User: How does this nanobody sit on its target, a GIY-YIG domain-containing protein from a viral metagenome?

Target: MNQNYIIYLLINSNHNKTYIGITNNQIRRIRQHNGEITGGAKYTTSNKQNGEWQYYGWIKSKDSILIKNRALSIEKKIKIKSKKSKGSPIERRINAINILLLENNDLEFMIYNH

Starting nanobody: QVQLQESGGGLVQAGGSLRLSCAASGTNFRLLLLGWYRQAPGKERELVASITIVGRTNYADSVKGRFTISRDNAKNTVYLQMNSLKPEDTAVYYCAVARRISGGGRAEYAYWGQGTQVTVSS

In silico complex, binder last:
């Protein structure tokens, strides 16, 4: 019943735009964002001219599942903290994630290694 | 996968300087969280310096003010400028890439080069 969710961070290939979201299927979700299949967010699909989207990283639970409602709550907190942060789009996201991780020892941020 | 190659090590007298280089391939260098570690004989590997994707740096207390980490995204290279070298700086120096950030905000480094030997005469 409960699917395991992550909170992911995208960066475009021009490195000037970011997107934060949640998913239980990372492989399908990036295809949606890049317009290869339906279901992408308007922001990411409308910004394809700025380069393709790729995962920078994602937040997951270390030892358990992360249910949808908690993932949505974390996503919202990151968006709020990002708006309060200074710097480039990616700097604001990483700062927000670092603050979130200080408050949540059961979570970790995996950095995607292309 | 990421591949790292350190260079620039050697023998130098106390008070001297060296510049280490680390070339990265097989990945998107601009997105890497990078660090330099060192390991002296019989000691644990220690973080010396780190640099974020936006150029924010951090240093171990033992090297602060003497070492400078920098990155050149056009050359896919991270550097460690080492000035005012001491015999205590003798170690194999490793370039490293962070894989995760754990709860509490601490970066964990997972991918390593082969290392380059730095020997400061004593």
């Amino acid at each position: 019943m409960n699917q395991n969710y992550i909170i992911y961070l995208l960066i475009n290939s021009n490195h000037n735009k970011t997107y934060i979201g949640i998913t239980n299927n990372q492989i399908r979700r990036i295809r949606q964002h890049n317009g290869e299949i339906t279901g992408g967010a308007k922001y990411t699909t409308s910004n394809k001219q700025n380069g393709e989207w790729q995962y920078y990283g994602w937040i997951k639970s270390k030892d358990s599942i992360l249910i949808k409602n908690r993932a949505l709550s974390i996503e919202k907190k990151i968006k709020i903290k990002s708006k309060k942060s200074k710097g480039s789009p990616i700097e604001r996201r990483i700062n927000a994630i670092n603050i979130l991780l200080l408050e949540n020892n059961d979570l970790e941020f995996m950095i995607y290694n292309h | 996968q990421v591949q790292l190659q350190e260079s620039g090590g050697g023998l130098v007298q106390a008070g001297g300087s060296l510049r280490l280089s680390c070339a990265a391939s097989g990945t998107n260098f601009r997105l890497l969280l990078l660090g330099w570690y060192r390991q002296a004989p019989g000691k644990e590997r220690e973080l010396v310096a780190s640099i974020t994707i936006v150029g924010r740096t951090n240093y171990a207390d033992s090297v602060k003010g003497r070492f400078t980490i920098s990155r050149d995204n056009a050359k896919n290279t991270v550097y460690l400028q080492m000035n005012s070298l001491k015999p205590e700086d003798t170690a194999v120096y490793y370039c490293a890439v962070a894989r995760r950030i754990s709860g509490g905000g601490r970066a964990e480094y997972a991918y390593w080069g082969q290392g380059t030997q730095v020997t400061v005469s004593s």

Expert: CDR3 runs along a target strand, pairing backbones with its Phe109 and Ile111. CDR1 rests against target Ile11, His15 and Tyr56, while CDR2 reaches Tyr56 and the helix carrying Ile90, Glu91 and Ile94. Numbering is sequential along each chain. All structures and binding effects here are computed, not measured, and may be mistaken.

User: What does Arg99→Lys do in the binder's CDR3?

Expert: Arg99 hydrogen-bonds to target Ile111, backbone to backbone. Predicted binding is essentially unchanged, so the starting design remains the parent, the best so far on which each step builds. Lysine keeps the bond, which needs no particular side chain.

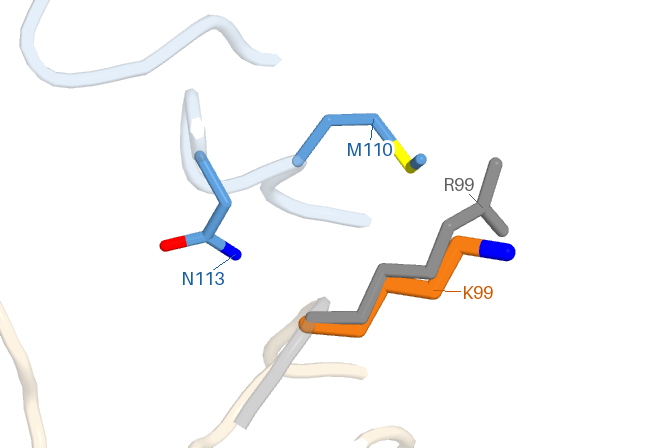
Arg99→Lys near target Met110 and Asn113, with the old side chain gray, the new one orange and target residues blue. Dashes in these pictures mark polar contacts in a single prediction; the description keeps to bonds found in a majority of the models.

User: And Leu31→Gln with Gly104→Phe?

Expert: Leu31 in CDR1 touches target Ile11, His15 and Tyr56, and Gly104 in CDR3 bonds to the backbone of target Leu101. The pair scores below the parent. No reliable pose emerges, and either mutation could be responsible.

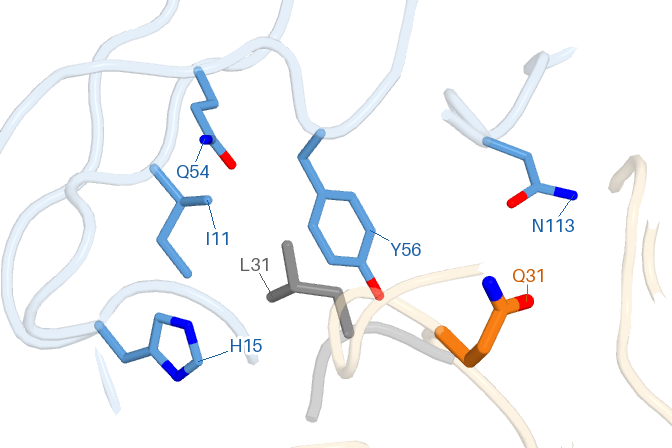
Leu31→Gln among target Ile11, His15 and Tyr56.

User: What about Ile101→Ser?

Expert: This CDR3 isoleucine lies against target Leu101 and Phe109, pairing backbones with the latter. Predicted binding is reduced. The placement is uncertain, but small, polar serine probably covers this greasy patch poorly.

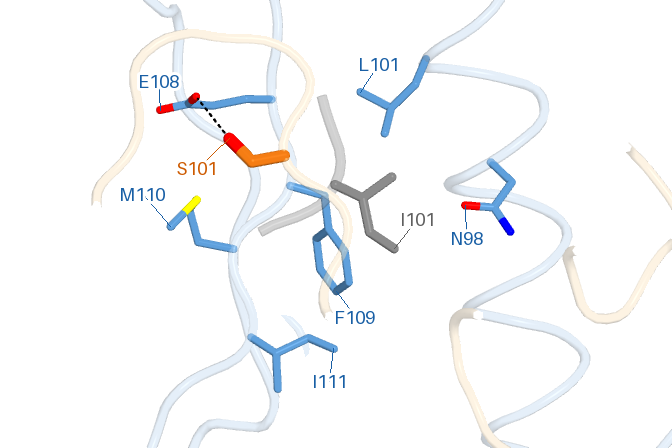
Ile101→Ser near target Leu101, Phe109 and Ile111.

User: And Ile101→Phe?

Expert: Replacing the same contacts with an aromatic ring is expected to reduce affinity. There is no dependable pose, though the result suggests that shape matters here as well as hydrophobicity.

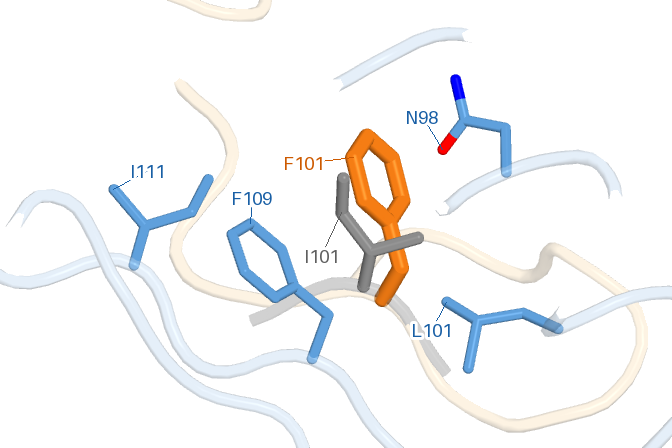
Ile101→Phe near target Asn98, Leu101 and Phe109.

User: What happens next door with Ser102→Tyr?

Expert: Ser102 only grazes target Leu101, Leu107 and Glu108. The modelled interface improves, and this becomes the parent. Tyrosine also just brushes those residues, while binder Arg100 gains packing against target Glu108, so the benefit may be indirect.

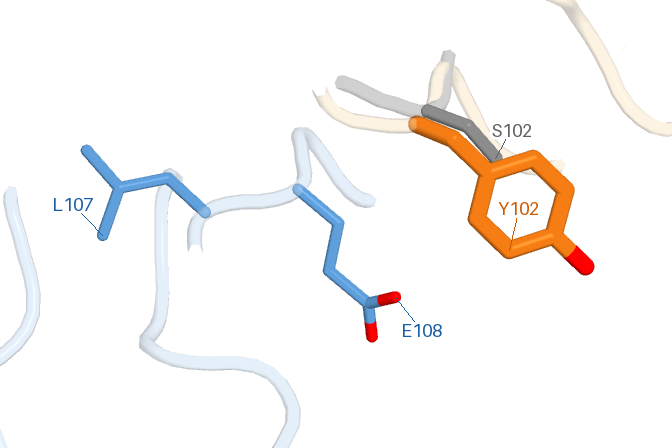
Ser102→Tyr beside target Leu107 and Glu108.

User: How about Ile101→Leu with Gly104→Pro?

Expert: In this parent, Ile101 touches target Leu101, Phe109 and Ile111, and Gly104 bonds to the backbone of target Leu101. The variant is predicted to bind more tightly, and both mutations carry forward.

The new leucine holds on to target Phe109 and Ile111. Proline, lacking a backbone NH, gives up glycine's bond but nestles against Asn98 and Leu102 on the target helix. Binder Tyr102 now reaches target Lys62 and Glu108, while binder Leu33, Arg100 and Gly103 each lose a contact. Proline may stiffen the loop while adding surface, but the two contributions cannot be separated.

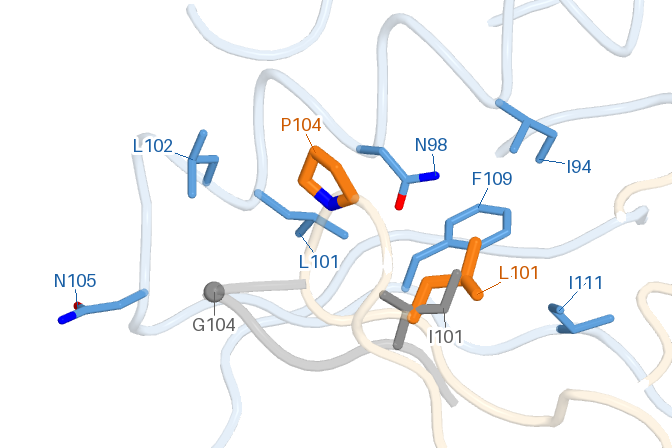
Ile101→Leu and Gly104→Pro with target Asn98, Leu102, Phe109 and Ile111.

User: What does Pro104→Thr do?

Expert: Pro104 leans on target Asn98 and Leu102. With threonine, the modelled interface deteriorates. It merely skims Leu102, suggesting that the proline ring's fit or rigidity is useful.

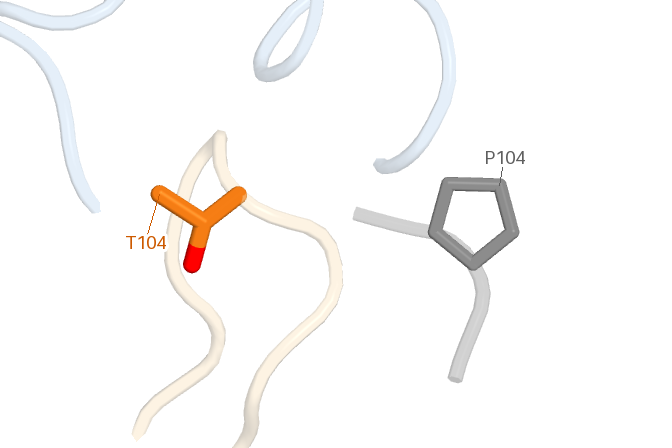
Pro104→Thr, with the old binder laid onto the new pose and no target residue near enough to draw.

User: And Leu101→Arg with Tyr111→Asp in the binder?

Expert: The leucine contacts target Phe109 and Ile111, and the CDR3 tyrosine touches and hydrogen-bonds to target Asn113. Predicted binding is sharply reduced, with no trustworthy pose. Burying a charge at position 101 could be costly, but so could losing the tyrosine.

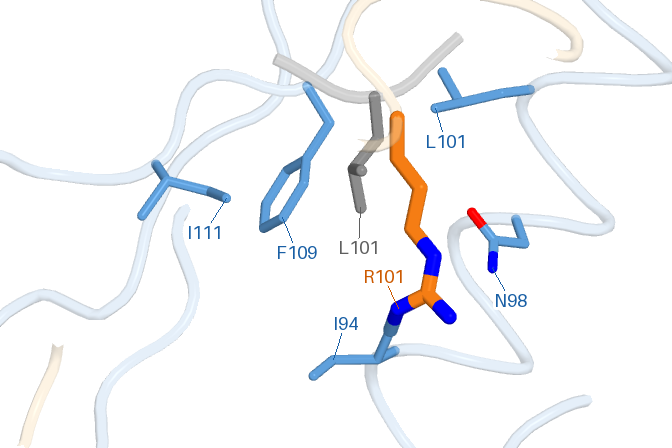
Leu101→Arg near target Ile94, Phe109 and Ile111.

User: What about Ile53→Val with Leu101→Ala?

Expert: Ile53 in CDR2 touches target Ile90, while the leucine covers target Phe109 and Ile111. This step scores far below the parent. Its pose is unresolved, but trimming both side chains plausibly removes too much nonpolar surface.

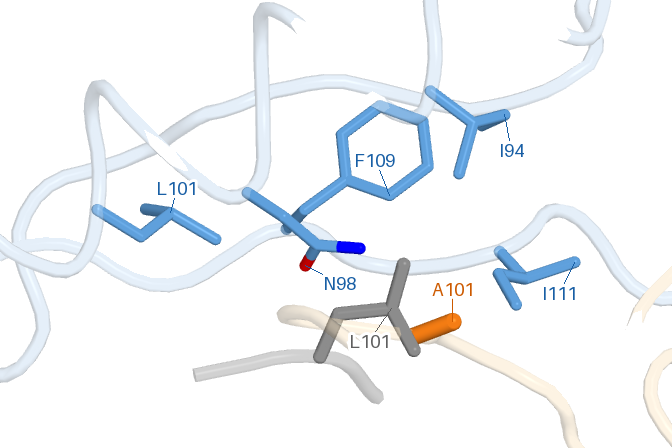
Leu101→Ala, laid onto the earlier design's pose, near target Phe109 and Ile111.

User: And Arg100→Tyr with Pro104→Ser?

Expert: Arg100 lies on target Met110, and Pro104 on target Asn98 and Leu102. The variant is predicted to bind much more weakly. It cannot be placed with confidence, so losing the charge, the proline ring or both may be the cause.

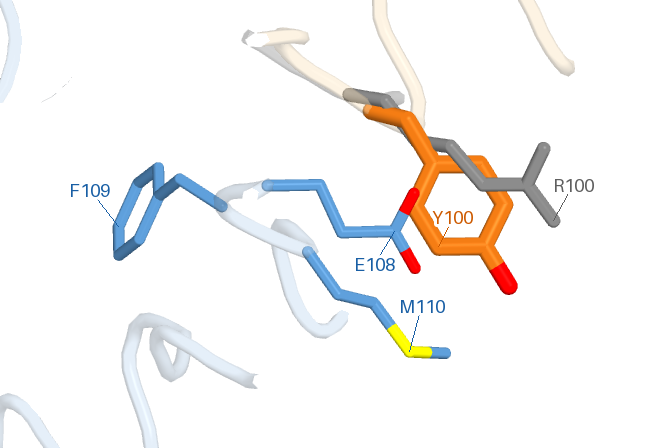
Arg100→Tyr beside target Glu108, Phe109 and Met110.

User: What do Arg99→Ile and Arg100→Phe do together?

Expert: These arginines follow the target strand at Ile111 and Met110, respectively. The modelled interface deteriorates greatly. The binder adopts a different pose, with its Ile99 on target Asn98 and its Phe100 on target Asn98, Ile99 and Leu102. The greasier loop may favor the helix at the expense of strand pairing.

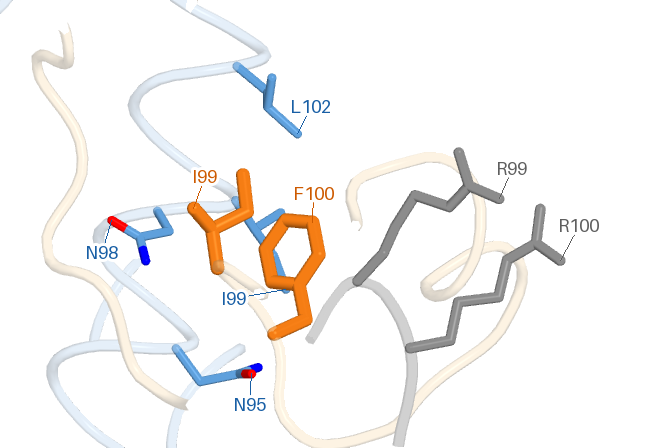
Arg99→Ile and Arg100→Phe near target Asn98, Ile99 and Leu102, with the old binder laid onto the new pose.

User: Back in CDR1, what about Leu31→Asp?

Expert: Leu31 sits among target Ile11, His15 and Tyr56, its backbone bonding to Tyr56. Predicted binding falls steeply. Aspartate keeps that bond and adds one to His15 but loses the packing, and a hydrogen bond apparently cannot pay for putting a charge in this largely nonpolar spot.

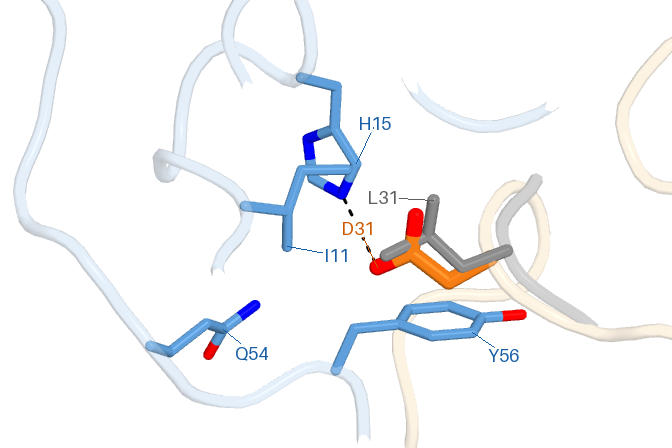
Leu31→Asp among target Ile11, His15 and Tyr56.

User: And Leu31→Phe with Pro104→Gly?

Expert: Leu31 fills that same site, and Pro104 meets target Asn98 and Leu102. The pair is expected to reduce affinity greatly. Phenylalanine retains leucine's contacts and adds target Ile90, whereas glycine hardly reaches the target. A looser CDR3 is a possible cause, though the bulkier ring may also contribute.

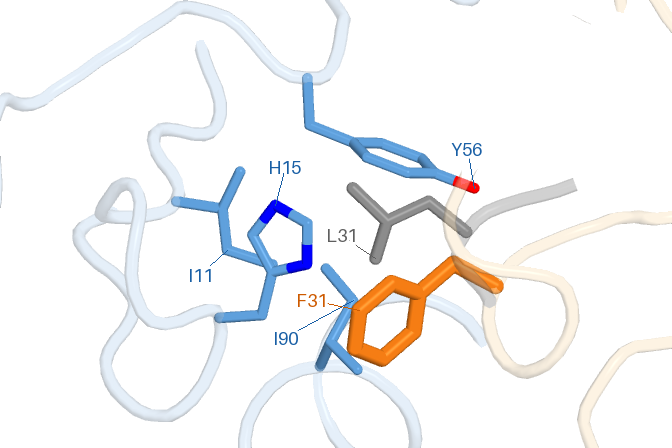
Leu31→Phe among target Ile11, His15, Tyr56 and Ile90.

User: What does Val54→Asp do in CDR2?

Expert: Val54 rests against target Glu91. The variant is predicted to bind much more tightly and becomes the parent. Aspartate hydrogen-bonds to both the backbone and side chain of target Ser88, in the loop just before the helix. Binder Thr52 and the backbones of Ile53 and Asp54 bond to target Glu91, and binder Gly103 gains a bond to target Asn98. This network seems to outweigh having the negative charges of Asp54 and Glu91 close together.

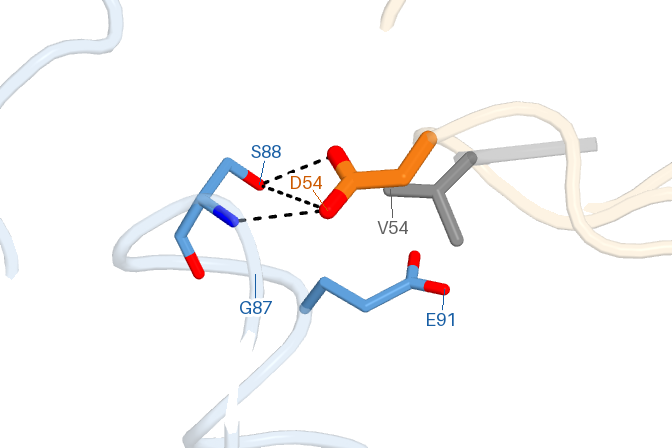
Val54→Asp beside target Gly87, Ser88 and Glu91.

User: What about Ile53→Val on its own?

Expert: Ile53 now touches target Tyr56 and Ile90, with a backbone bond to Glu91. The variant scores about level with the parent. Valine loses only the Tyr56 contact, and binder Leu33 picks up target Ile94, perhaps compensating.

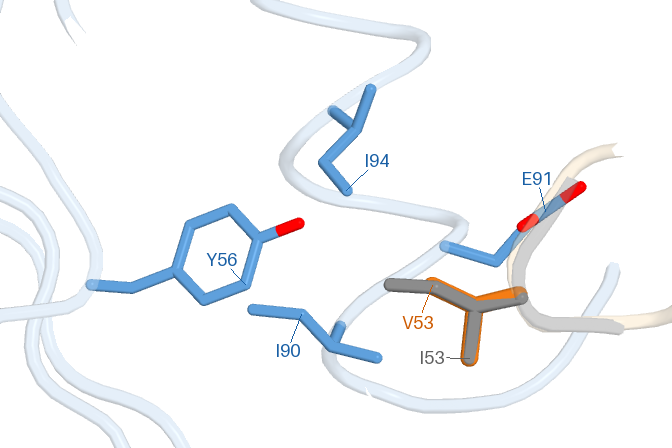
Ile53→Val near target Tyr56, Ile90, Glu91 and Ile94.

User: And Tyr102→Phe?

Expert: Tyr102 lies against target Lys62 and Glu108. Predicted binding is about the same, and the parent stays. Phenylalanine makes both contacts, so the hydroxyl appears dispensable.

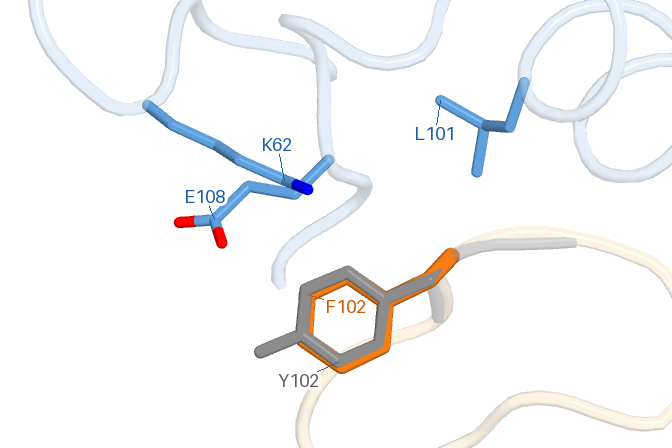
Tyr102→Phe near target Lys62, Leu101 and Glu108.

User: How does Leu32→Met fare?

Expert: Leu32 in CDR1 makes glancing contact with target Asn113. Expected affinity hardly changes, and the mutation is not kept. Methionine finds no lasting partner, consistent with a peripheral position.

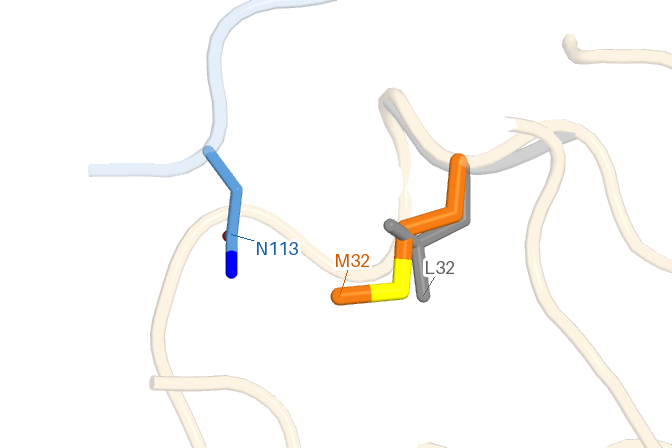
Leu32→Met near target Asn113.

User: And Arg100→Asn?

Expert: Arg100 forms a salt bridge with target Glu108 and lies across Met110. The variant scores far below the parent. Asparagine still touches Met110, but it is short and neutral. The lost salt bridge is the likely cost, despite a new hydrogen bond from binder Tyr102 to Glu108.

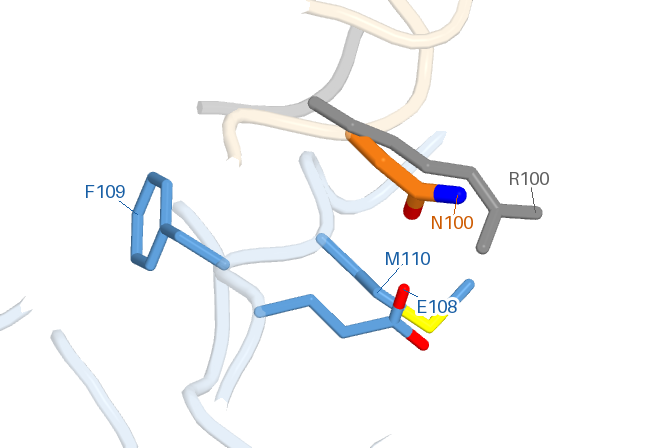
Arg100→Asn beside target Glu108, Phe109 and Met110.

User: Which design comes out best overall?

Expert: The one carrying Val54→Asp, Ile101→Leu, Ser102→Tyr and Gly104→Pro. It is predicted to bind far more tightly than the start, with a confidently modelled interface.

Its sequence: QVQLQESGGGLVQAGGSLRLSCAASGTNFRLLLLGWYRQAPGKERELVASITIDGRTNYADSVKGRFTISRDNAKNTVYLQMNSLKPEDTAVYYCAVARRLYGPGRAEYAYWGQGTQVTVSS

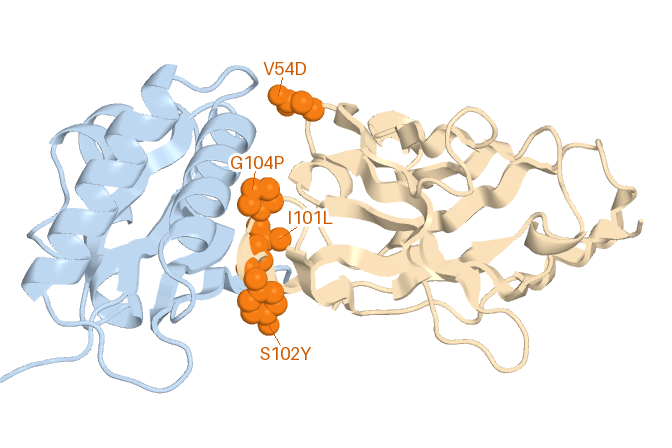
The whole final complex, with the target pale blue, the binder pale orange and side chains that differ from the start as orange spheres.

User: So what does this target want from a binder?

Expert: The predictions favor a CDR3 that pairs backbones with target Phe109 and Ile111. Along that loop, they prefer arginine at 100 to meet target Glu108, a medium aliphatic side chain at 101, an aromatic ring at 102, and proline at 104 against the helix. In CDR1, they favor leucine at 31 over target Ile11 and His15. In CDR2, they favor aspartate at 54 to engage target Ser88, with neighboring hydrogen-bond donors facing Glu91.

Conservative swaps at binder positions 32, 53 and 99 look neutral. The predictions argue against aspartate at 31, asparagine at 100, serine or phenylalanine at 101, threonine at 104, and making both 99 and 100 hydrophobic.